# Interface review of a minibinder for a Georgenia STAS domain-containing protein

The target was a STAS domain-containing protein from Georgenia, possibly a single domain of it.

Target sequence: MLNFNVRMDDPIGTTRVQVAGMLDVHNATEFSHMVHQVSEAAGTRACYDFTELDVVDSAGWAAVRTFVRDAQEYGGDVRPPANA

Starting binder: SQEEILREKFRNSANPDNLETEEERKFARKLKKERKKLLKEIKKLIKEKAKKHPEVKNYIKRVKKLKKFMKIMPNSISLIEQLKEVKEELEEL

Predicted complex (target, then binder):
Amino acid sequence: MLNFNVRMDDPIGTTRVQVAGMLDVHNATEFSHMVHQVSEAAGTRACYDFTELDVVDSAGWAAVRTFVRDAQEYGGDVRPPANA
Amino acid sequence: SQEEILREKFRNSANPDNLETEEERKFARKLKKERKKLLKEIKKLIKEKAKKHPEVKNYIKRVKKLKKFMKIMPNSISLIEQLKEVKEELEEL
């Protein structure tokens, strides 16, 4: 089960996106859709905290790597899962 | 209590919109009323405070982003709590 916590820092306007829970083949598509929607809403001033994300299998890792690559193209900061 | 359990589930859930029980659906309707009321109160405060406080522009931007996230996660307790923080900060200006 995934848990998204979105918080906006004011006055600097940085959006902090934390994702926690278990990521596996069963929810990797849900993860990818949700972080994409969140990233569109957050804009370019965002940081993503995946340190509490428990990535269990190769599908989960593929989803994380795909998002990290995309976020880096937009200048987003991503803290990877702790078990990386 | 059951309301406290639902509130905690909706606080941090990625899928607070996956409403499985009638209790969850009733709680979601309650949250919709709560955020609508908060948004009305915030709009009033922005109008009242804008002339004297240039930092109100930052709150307007924050509310606009919160509304975008509420379209993605309409039942998020965390987002409603952030609206309450905006209201409280505006009241203190």
């Amino acid at each position: 089960m995934l848990n998204f916590n979105v918080r906006m820092d004011d006055p600097i306007g940085t959006t902090r996106v934390q994702v926690a829970g278990m990521l596996d083949v069963h929810n990797a598509t849900e993860f990818s859709h949700m972080v994409h929607q969140v990233s569109e809403a957050a804009g370019t001033r965002a940081c993503y905290d995946f340190t509490e994300l428990d990535v269990v299998d190769s599908a989960g890792w593929a989803a994380v790597r795909t998002f990290v690559r995309d976020a880096q193209e937009y200048g987003g900061d991503v803290r990877p899962p702790a078990n990386a | 209590s059951q309301e406290e359990i639902l509130r905690e589930k909706f606080r941090n859930s990625a899928n607070p919109d996956n409403l499985e029980t009638e209790e969850e659906r009733k709680f979601a309707r309650k949250l919709k009323k709560e955020r609508k009321k908060l948004l009305k109160e915030i709009k009033k405060l922005i109008k009242e405070k804008a002339k004297k406080h240039p930092e109100v522009k930052n709150y307007i931007k924050r509310v606009k982003k919160l509304k975008k996230f509420m379209k993605i996660m309409p039942n998020s307790i965390s987002l409603i709590e952030q609206l309450k923080e905006v209201k409280e900060e505006l009241e203190e200006l």

All structures and binding effects described here were computed, and only experiments could confirm them.

## Helices 3 and 4 and the binder's strand

The first mutant was F69→W + L79→F. In the starting design, the initial reference, F69 on helix 3 sat among target V6, M8, T15, V38, A41 and A42, while L79 on helix 4 grazed target V6. The pair was predicted to impair binding severely and was dropped. The binder could not be placed reliably; tryptophan may have been too large for that mostly nonpolar pocket.

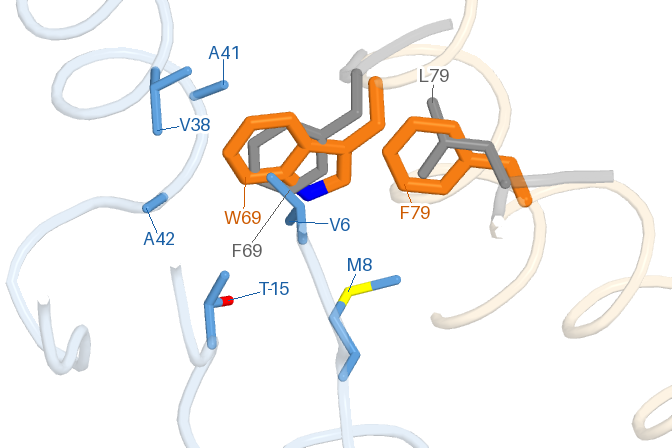
F69→W + L79→F near target V6, M8 and V38, with old side chains gray, new ones orange and target residues blue. In every panel, a dashed line is a polar contact in that particular model; some don't hold up in repeat predictions, and the text doesn't count them.

K9→L + A14→E altered a helix 1 lysine without steady target contact and a strand alanine that touched target L2, N3 and F4, pairing backbones with L2. Predicted binding was essentially unchanged, and ties like this were not carried forward. Binder L9 stayed unengaged and E14 touched only target F4, suggesting that the original pairing contributed little.

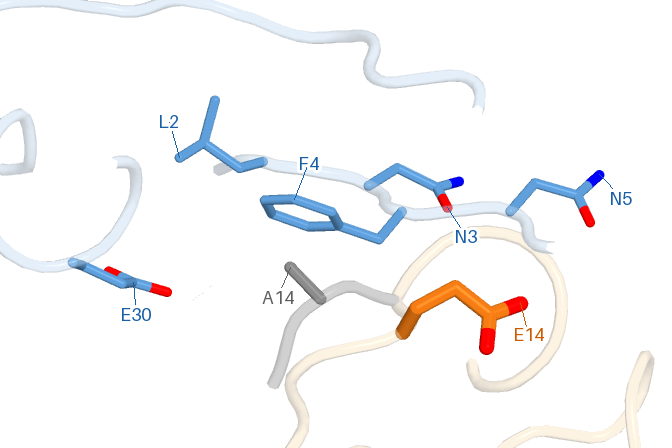
A14→E beside target L2, N3 and F4.

K65→V + L66→V replaced two helix 3 residues lying against target M8; the lysine also hydrogen-bonded to the backbone of target A42. The calculation strongly disfavored this mutant. No dependable complex emerged, possibly because short, β-branched valines lack reach and suit helices poorly.

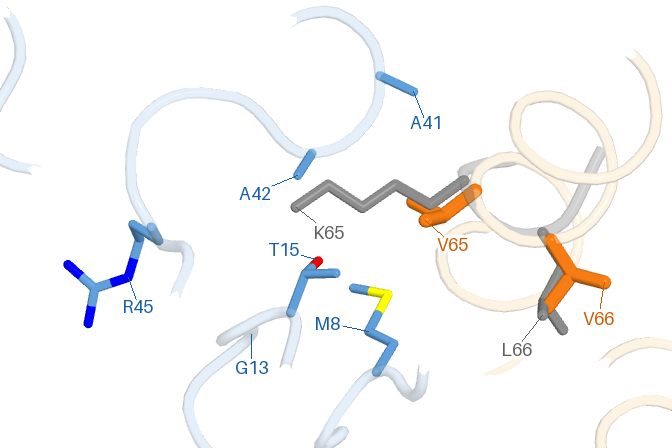
K65→V + L66→V near target M8, T15 and A42.

In K68→S + L79→H, the original lysine rested on target A41 and the leucine skimmed target V6. The predicted effect was negative. Serine hardly reached target A41 and histidine had no steady partner, although binder M73 gained target F4. Reduced nonpolar packing at either site could have been responsible.

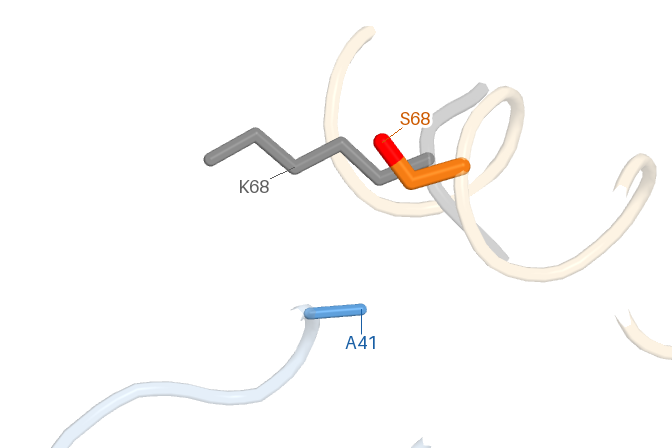
K68→S beside target A41.

N58→H + K65→Y changed a helix 3 asparagine at the fringe of target D10 and P11, and the lysine linking target M8 and A42. It scored below the reference. Histidine made no lasting contact; tyrosine kept target M8 but lost the hydrogen bond, and binder L66 lost its M8 contact. These losses apparently outweighed small gains at target F4 and A41.

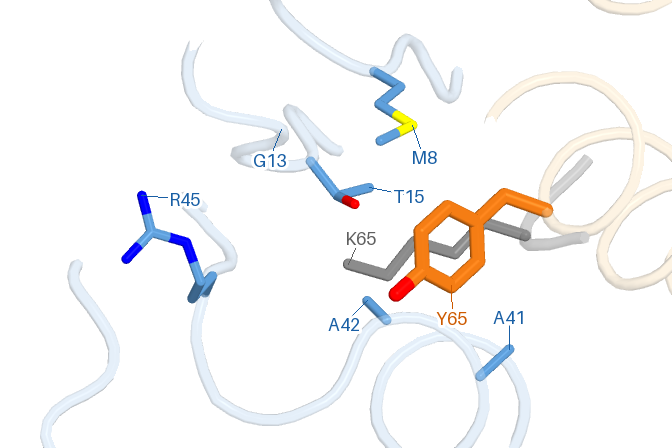
K65→Y near target M8, T15 and A42.

L79→F + E85→T enlarged the leucine near target V6 and replaced a helix 4 glutamate salt-bridged to target R7. The calculation was indifferent. Phenylalanine met target V6 more fully while threonine lost the bridge, so the effects may have cancelled. This tolerance of F79 pointed to W69 as the first mutant's likelier problem.

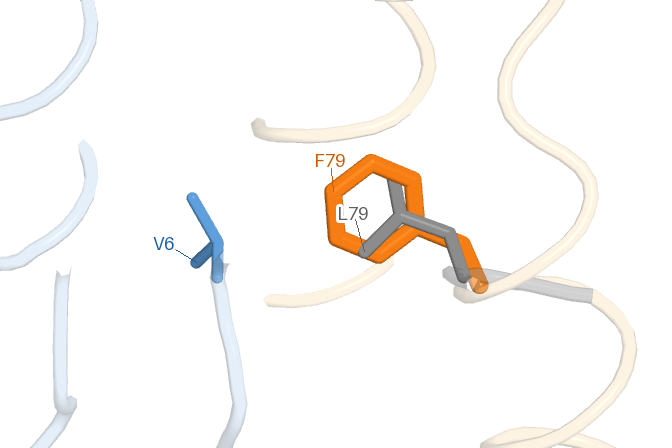
L79→F beside target V6.

N58→R + E85→L again changed the asparagine bordering target D10 and P11 and the glutamate paired with target R7. It scored about level with the reference. Arginine reached target P11, leucine found no partner, and binder N12 and R62 gained hydrogen bonds to target N5 and the M8 backbone, respectively. The salt bridge thus appeared replaceable.

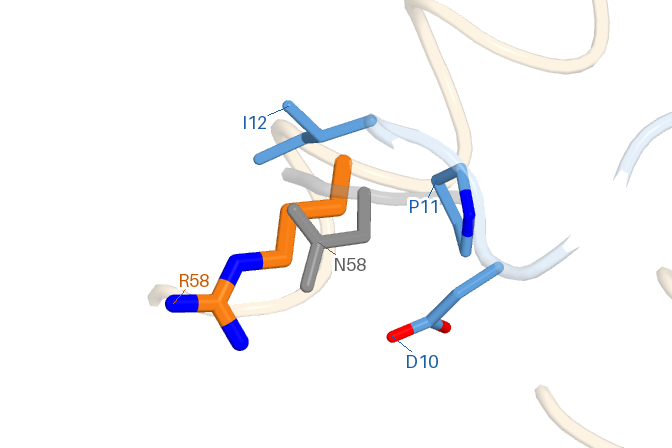
N58→R near target D10, P11 and I12.

A14→V + F69→M changed the alanine paired with target L2 and the ring between target V6 and V38. Little changed in predicted binding. Valine lost the strand contacts, while methionine retained the pocket contacts except target T15. A flexible hydrophobic side chain seemed an adequate substitute there.

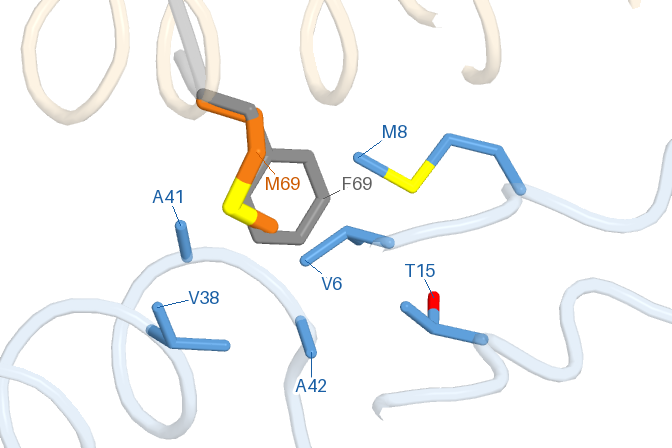
F69→M among target V6, M8, V38 and A42.

N12→R + L66→R replaced a loop asparagine touching target N3 and the leucine against target M8. The predicted effect was neutral. Binder R66 kept that packing, hydrogen-bonded to the M8 backbone and formed a salt bridge with target D10, whereas R12 only brushed target N3 and F4. Gains at one site may have offset losses at the other.

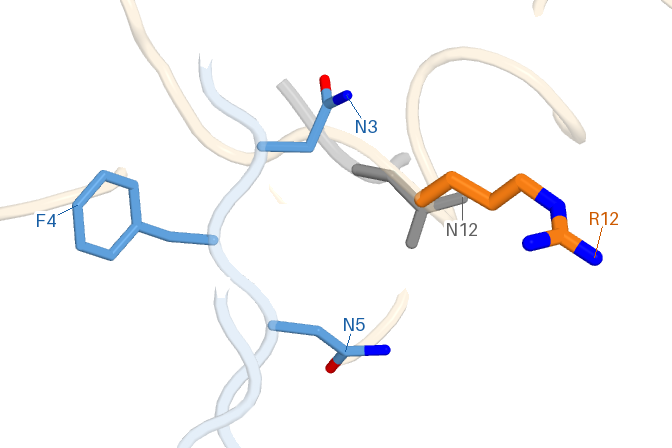
N12→R beside target N3, F4 and N5.

L66→E + I72→V changed the same leucine and a helix 3 isoleucine contacting target M34 and Q37. The calculation disfavored it. Glutamate still touched target M8, but valine no longer reached target M34. That lost packing, or repulsion between glutamate and target D10, was a plausible cause.

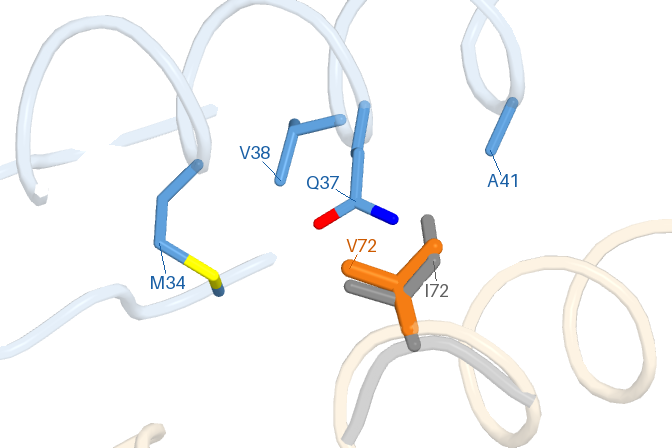
I72→V near target M34 and Q37.

## The surface around target F4 and M34, and its neighbors

N15→L + M73→F changed a strand asparagine without steady target contact and a loop methionine lying on target V6. The pair was predicted to improve binding and became the reference. Binder L15 paired backbones with target L2 and touched target F4 and M34, while F73 met target F4, M34 and V38. Together they probably buried a hydrophobic patch between the target's strand and helix, though their contributions were not separated.

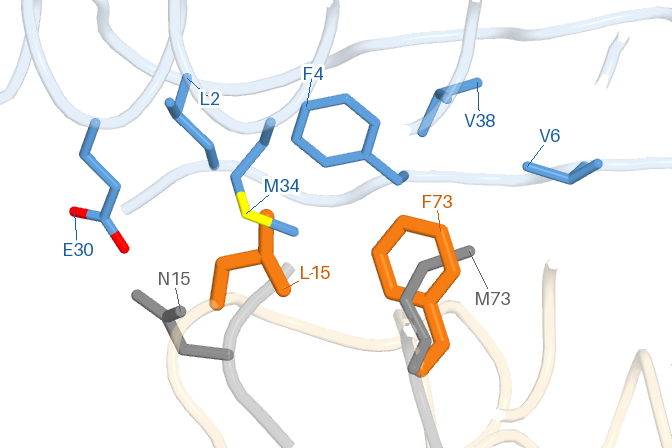
N15→L + M73→F near target L2, F4, M34 and V38.

L15→V + I72→F shortened that new leucine and enlarged the isoleucine, now against target Q37 and V38. The mutant roughly tied with the reference. Valine preserved the backbone bond and packing and added target E30; phenylalanine added target A41. Both sites seemed to accept other hydrophobic shapes without benefiting.

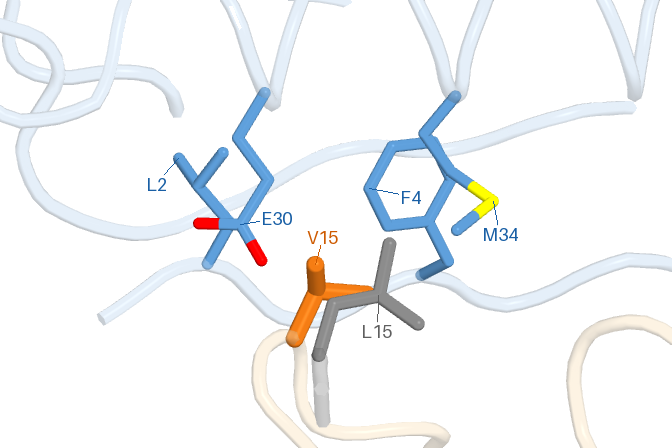
L15→V among target L2, F4, E30 and M34.

K65→E + L66→H replaced two neighbors of target M8, with the lysine now hydrogen-bonding to target T15 as well as the A42 backbone. Binding was predicted to weaken. Histidine maintained contact with target M8, but glutamate scarcely reached it and lost both bonds. A carboxylate cannot donate to a backbone carbonyl as lysine can, which likely contributed.

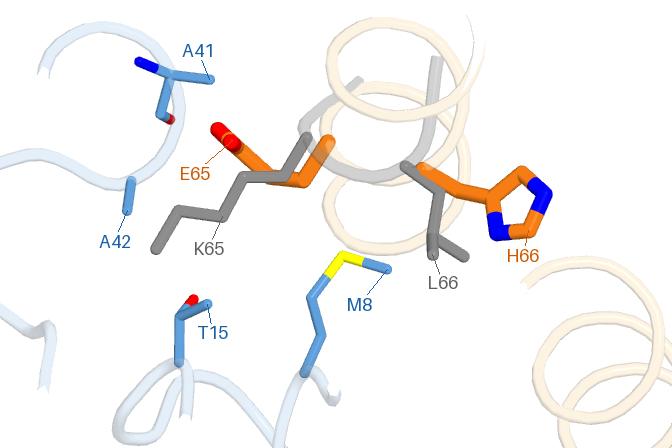
K65→E + L66→H near target M8, T15 and A42.

S13→A + S76→V changed a strand serine in marginal contact with target N3 and F4, and a loop serine with no steady target partner. The calculation favored this mutant, and both changes were kept. Binder A13 lay against target F4 and paired backbones with it, while binder L15 gained packing with target L2 and binder I72 regained target M34. Extended strand pairing was a likely reason, although V76, still unengaged, might have helped indirectly.

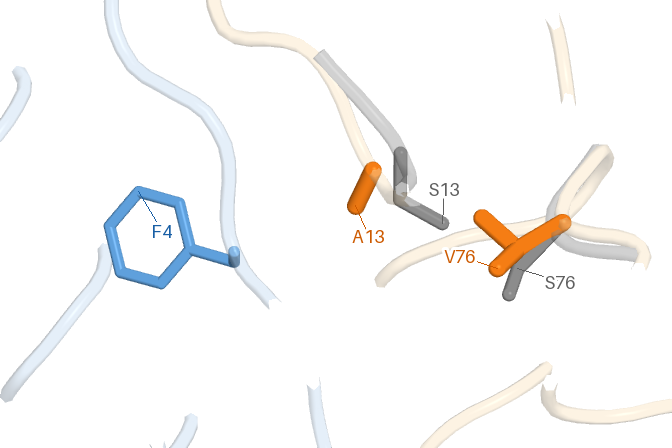
S13→A + S76→V, shown with target F4.

## The helical face and the loops flanking the strand

I72→V + L79→A trimmed the isoleucine against target M34 and Q37 and the leucine just reaching target V6. It scored far below the reference. No reliable bound arrangement was found, so contacts could not explain the drop; shrinking both residues may have loosened the interface and the binder's own core.

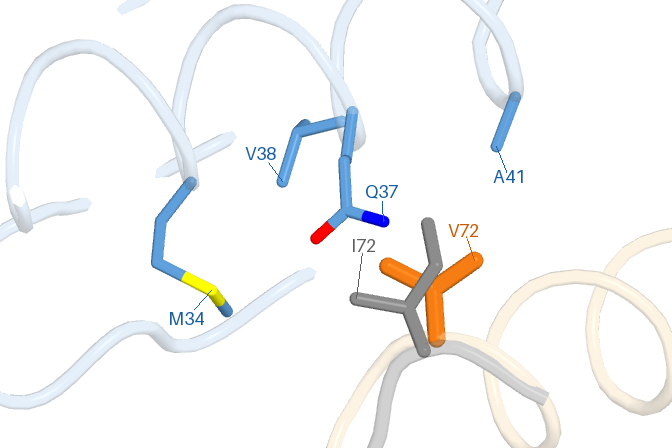
I72→V near target M34, Q37 and V38.

N12→T + L19→I changed two loop residues: the asparagine now hydrogen-bonded to target N5, and the leucine lacked steady target contact. The predicted effect was positive, making this the reference. Threonine hydrogen-bonded to target N3 while still touching N5, isoleucine remained unengaged, and binder A13 lost its packing with target F4. The contacts did not clearly explain the gain; the β-branched residues perhaps steadied the loops around the strand.

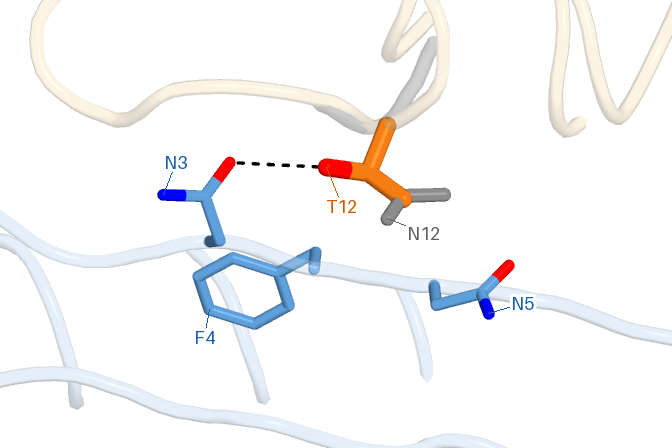
N12→T beside target N3, F4 and N5.

K65→I + K68→Y replaced the lysine engaging target M8, T15 and A42 and the one resting on target A41. The changes were predicted to impair binding. Tyrosine kept target A41, but isoleucine retained only target M8, again implicating the loss of K65's hydrogen bonds.

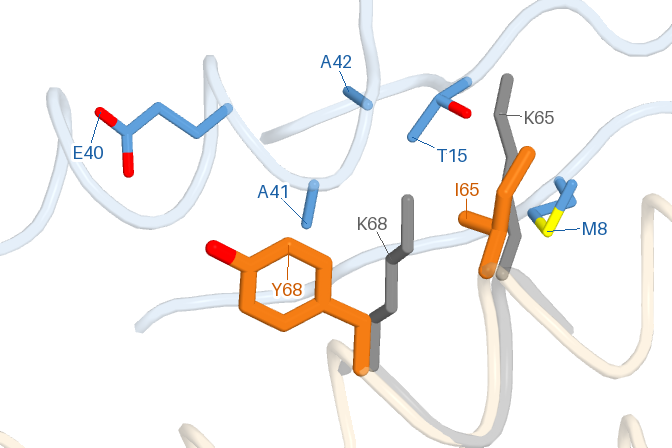
K65→I + K68→Y near target M8, T15, A41 and A42.

L15→V + L79→N changed the strand leucine, now contacting target L2, F4, E30 and M34, and the leucine at the edge of target V6. This mutant scored below the reference. Valine kept its backbone bond to target L2 but lost the packing there, and asparagine had no steady contact. Binder F69 lost target V38, and I72 shifted from target M34 to V38. Since V15 had been tolerated earlier, polar N79 was the likelier cause, though the reference had since changed.

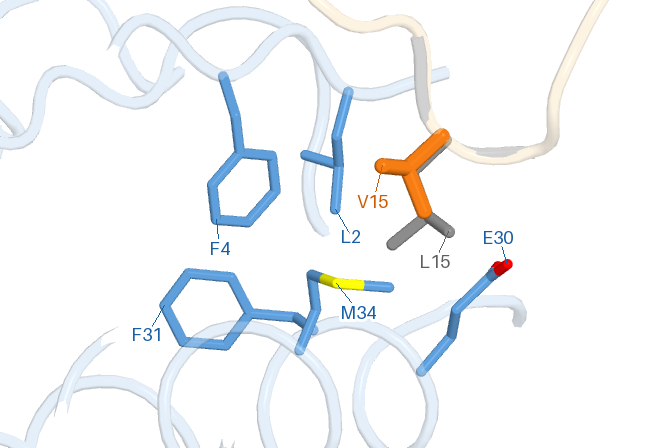
L15→V among target L2, F4, E30 and M34.

## The whole interface

The best design carried N12→T + S13→A + N15→L + L19→I + M73→F + S76→V. It scored far above the start, with a confidently predicted interface.

Final binder: SQEEILREKFRTAALPDNIETEEERKFARKLKKERKKLLKEIKKLIKEKAKKHPEVKNYIKRVKKLKKFMKIFPNVISLIEQLKEVKEELEEL

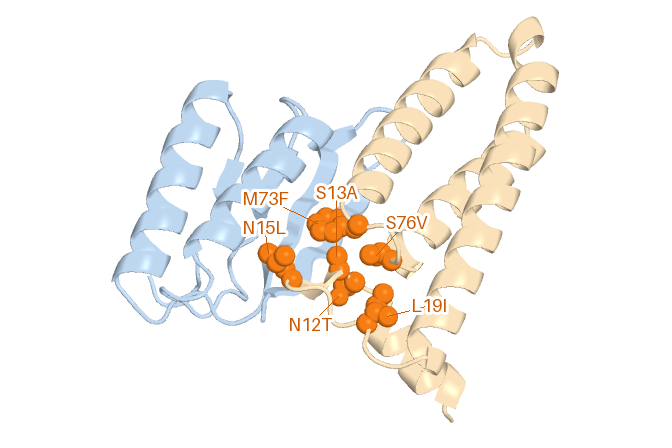
The final complex, with the target pale blue, the binder pale orange and side chains that differ from the start as orange spheres.

The predictions favored a binder that paired with the target's edge strand and covered the adjacent hydrophobic surface. Small A13 and nonpolar L15 bonded to the backbones of target F4 and L2, with polar T12 alongside at target N3. Binder L15 and aromatic F73 shared target F4 and M34, and Q82, never varied, bonded to the backbones of target V6 and M8.

On helix 3, the calculation preferred phenylalanine or methionine at 69, a hydrophobic residue at least as large as isoleucine at 72, leucine or arginine at 66, and lysine at 65 for its reach and hydrogen bonding. Position 79 appeared to need a bulky nonpolar residue despite little target contact, whereas binder A14 and E85 seemed replaceable.

Because changes always came in pairs, the liabilities remained inferences. The predictions argued against replacing binder K65 or, less clearly, K68, and against tryptophan at 69, valine at 72, small or polar residues at 79, and valine, glutamate or histidine at 66.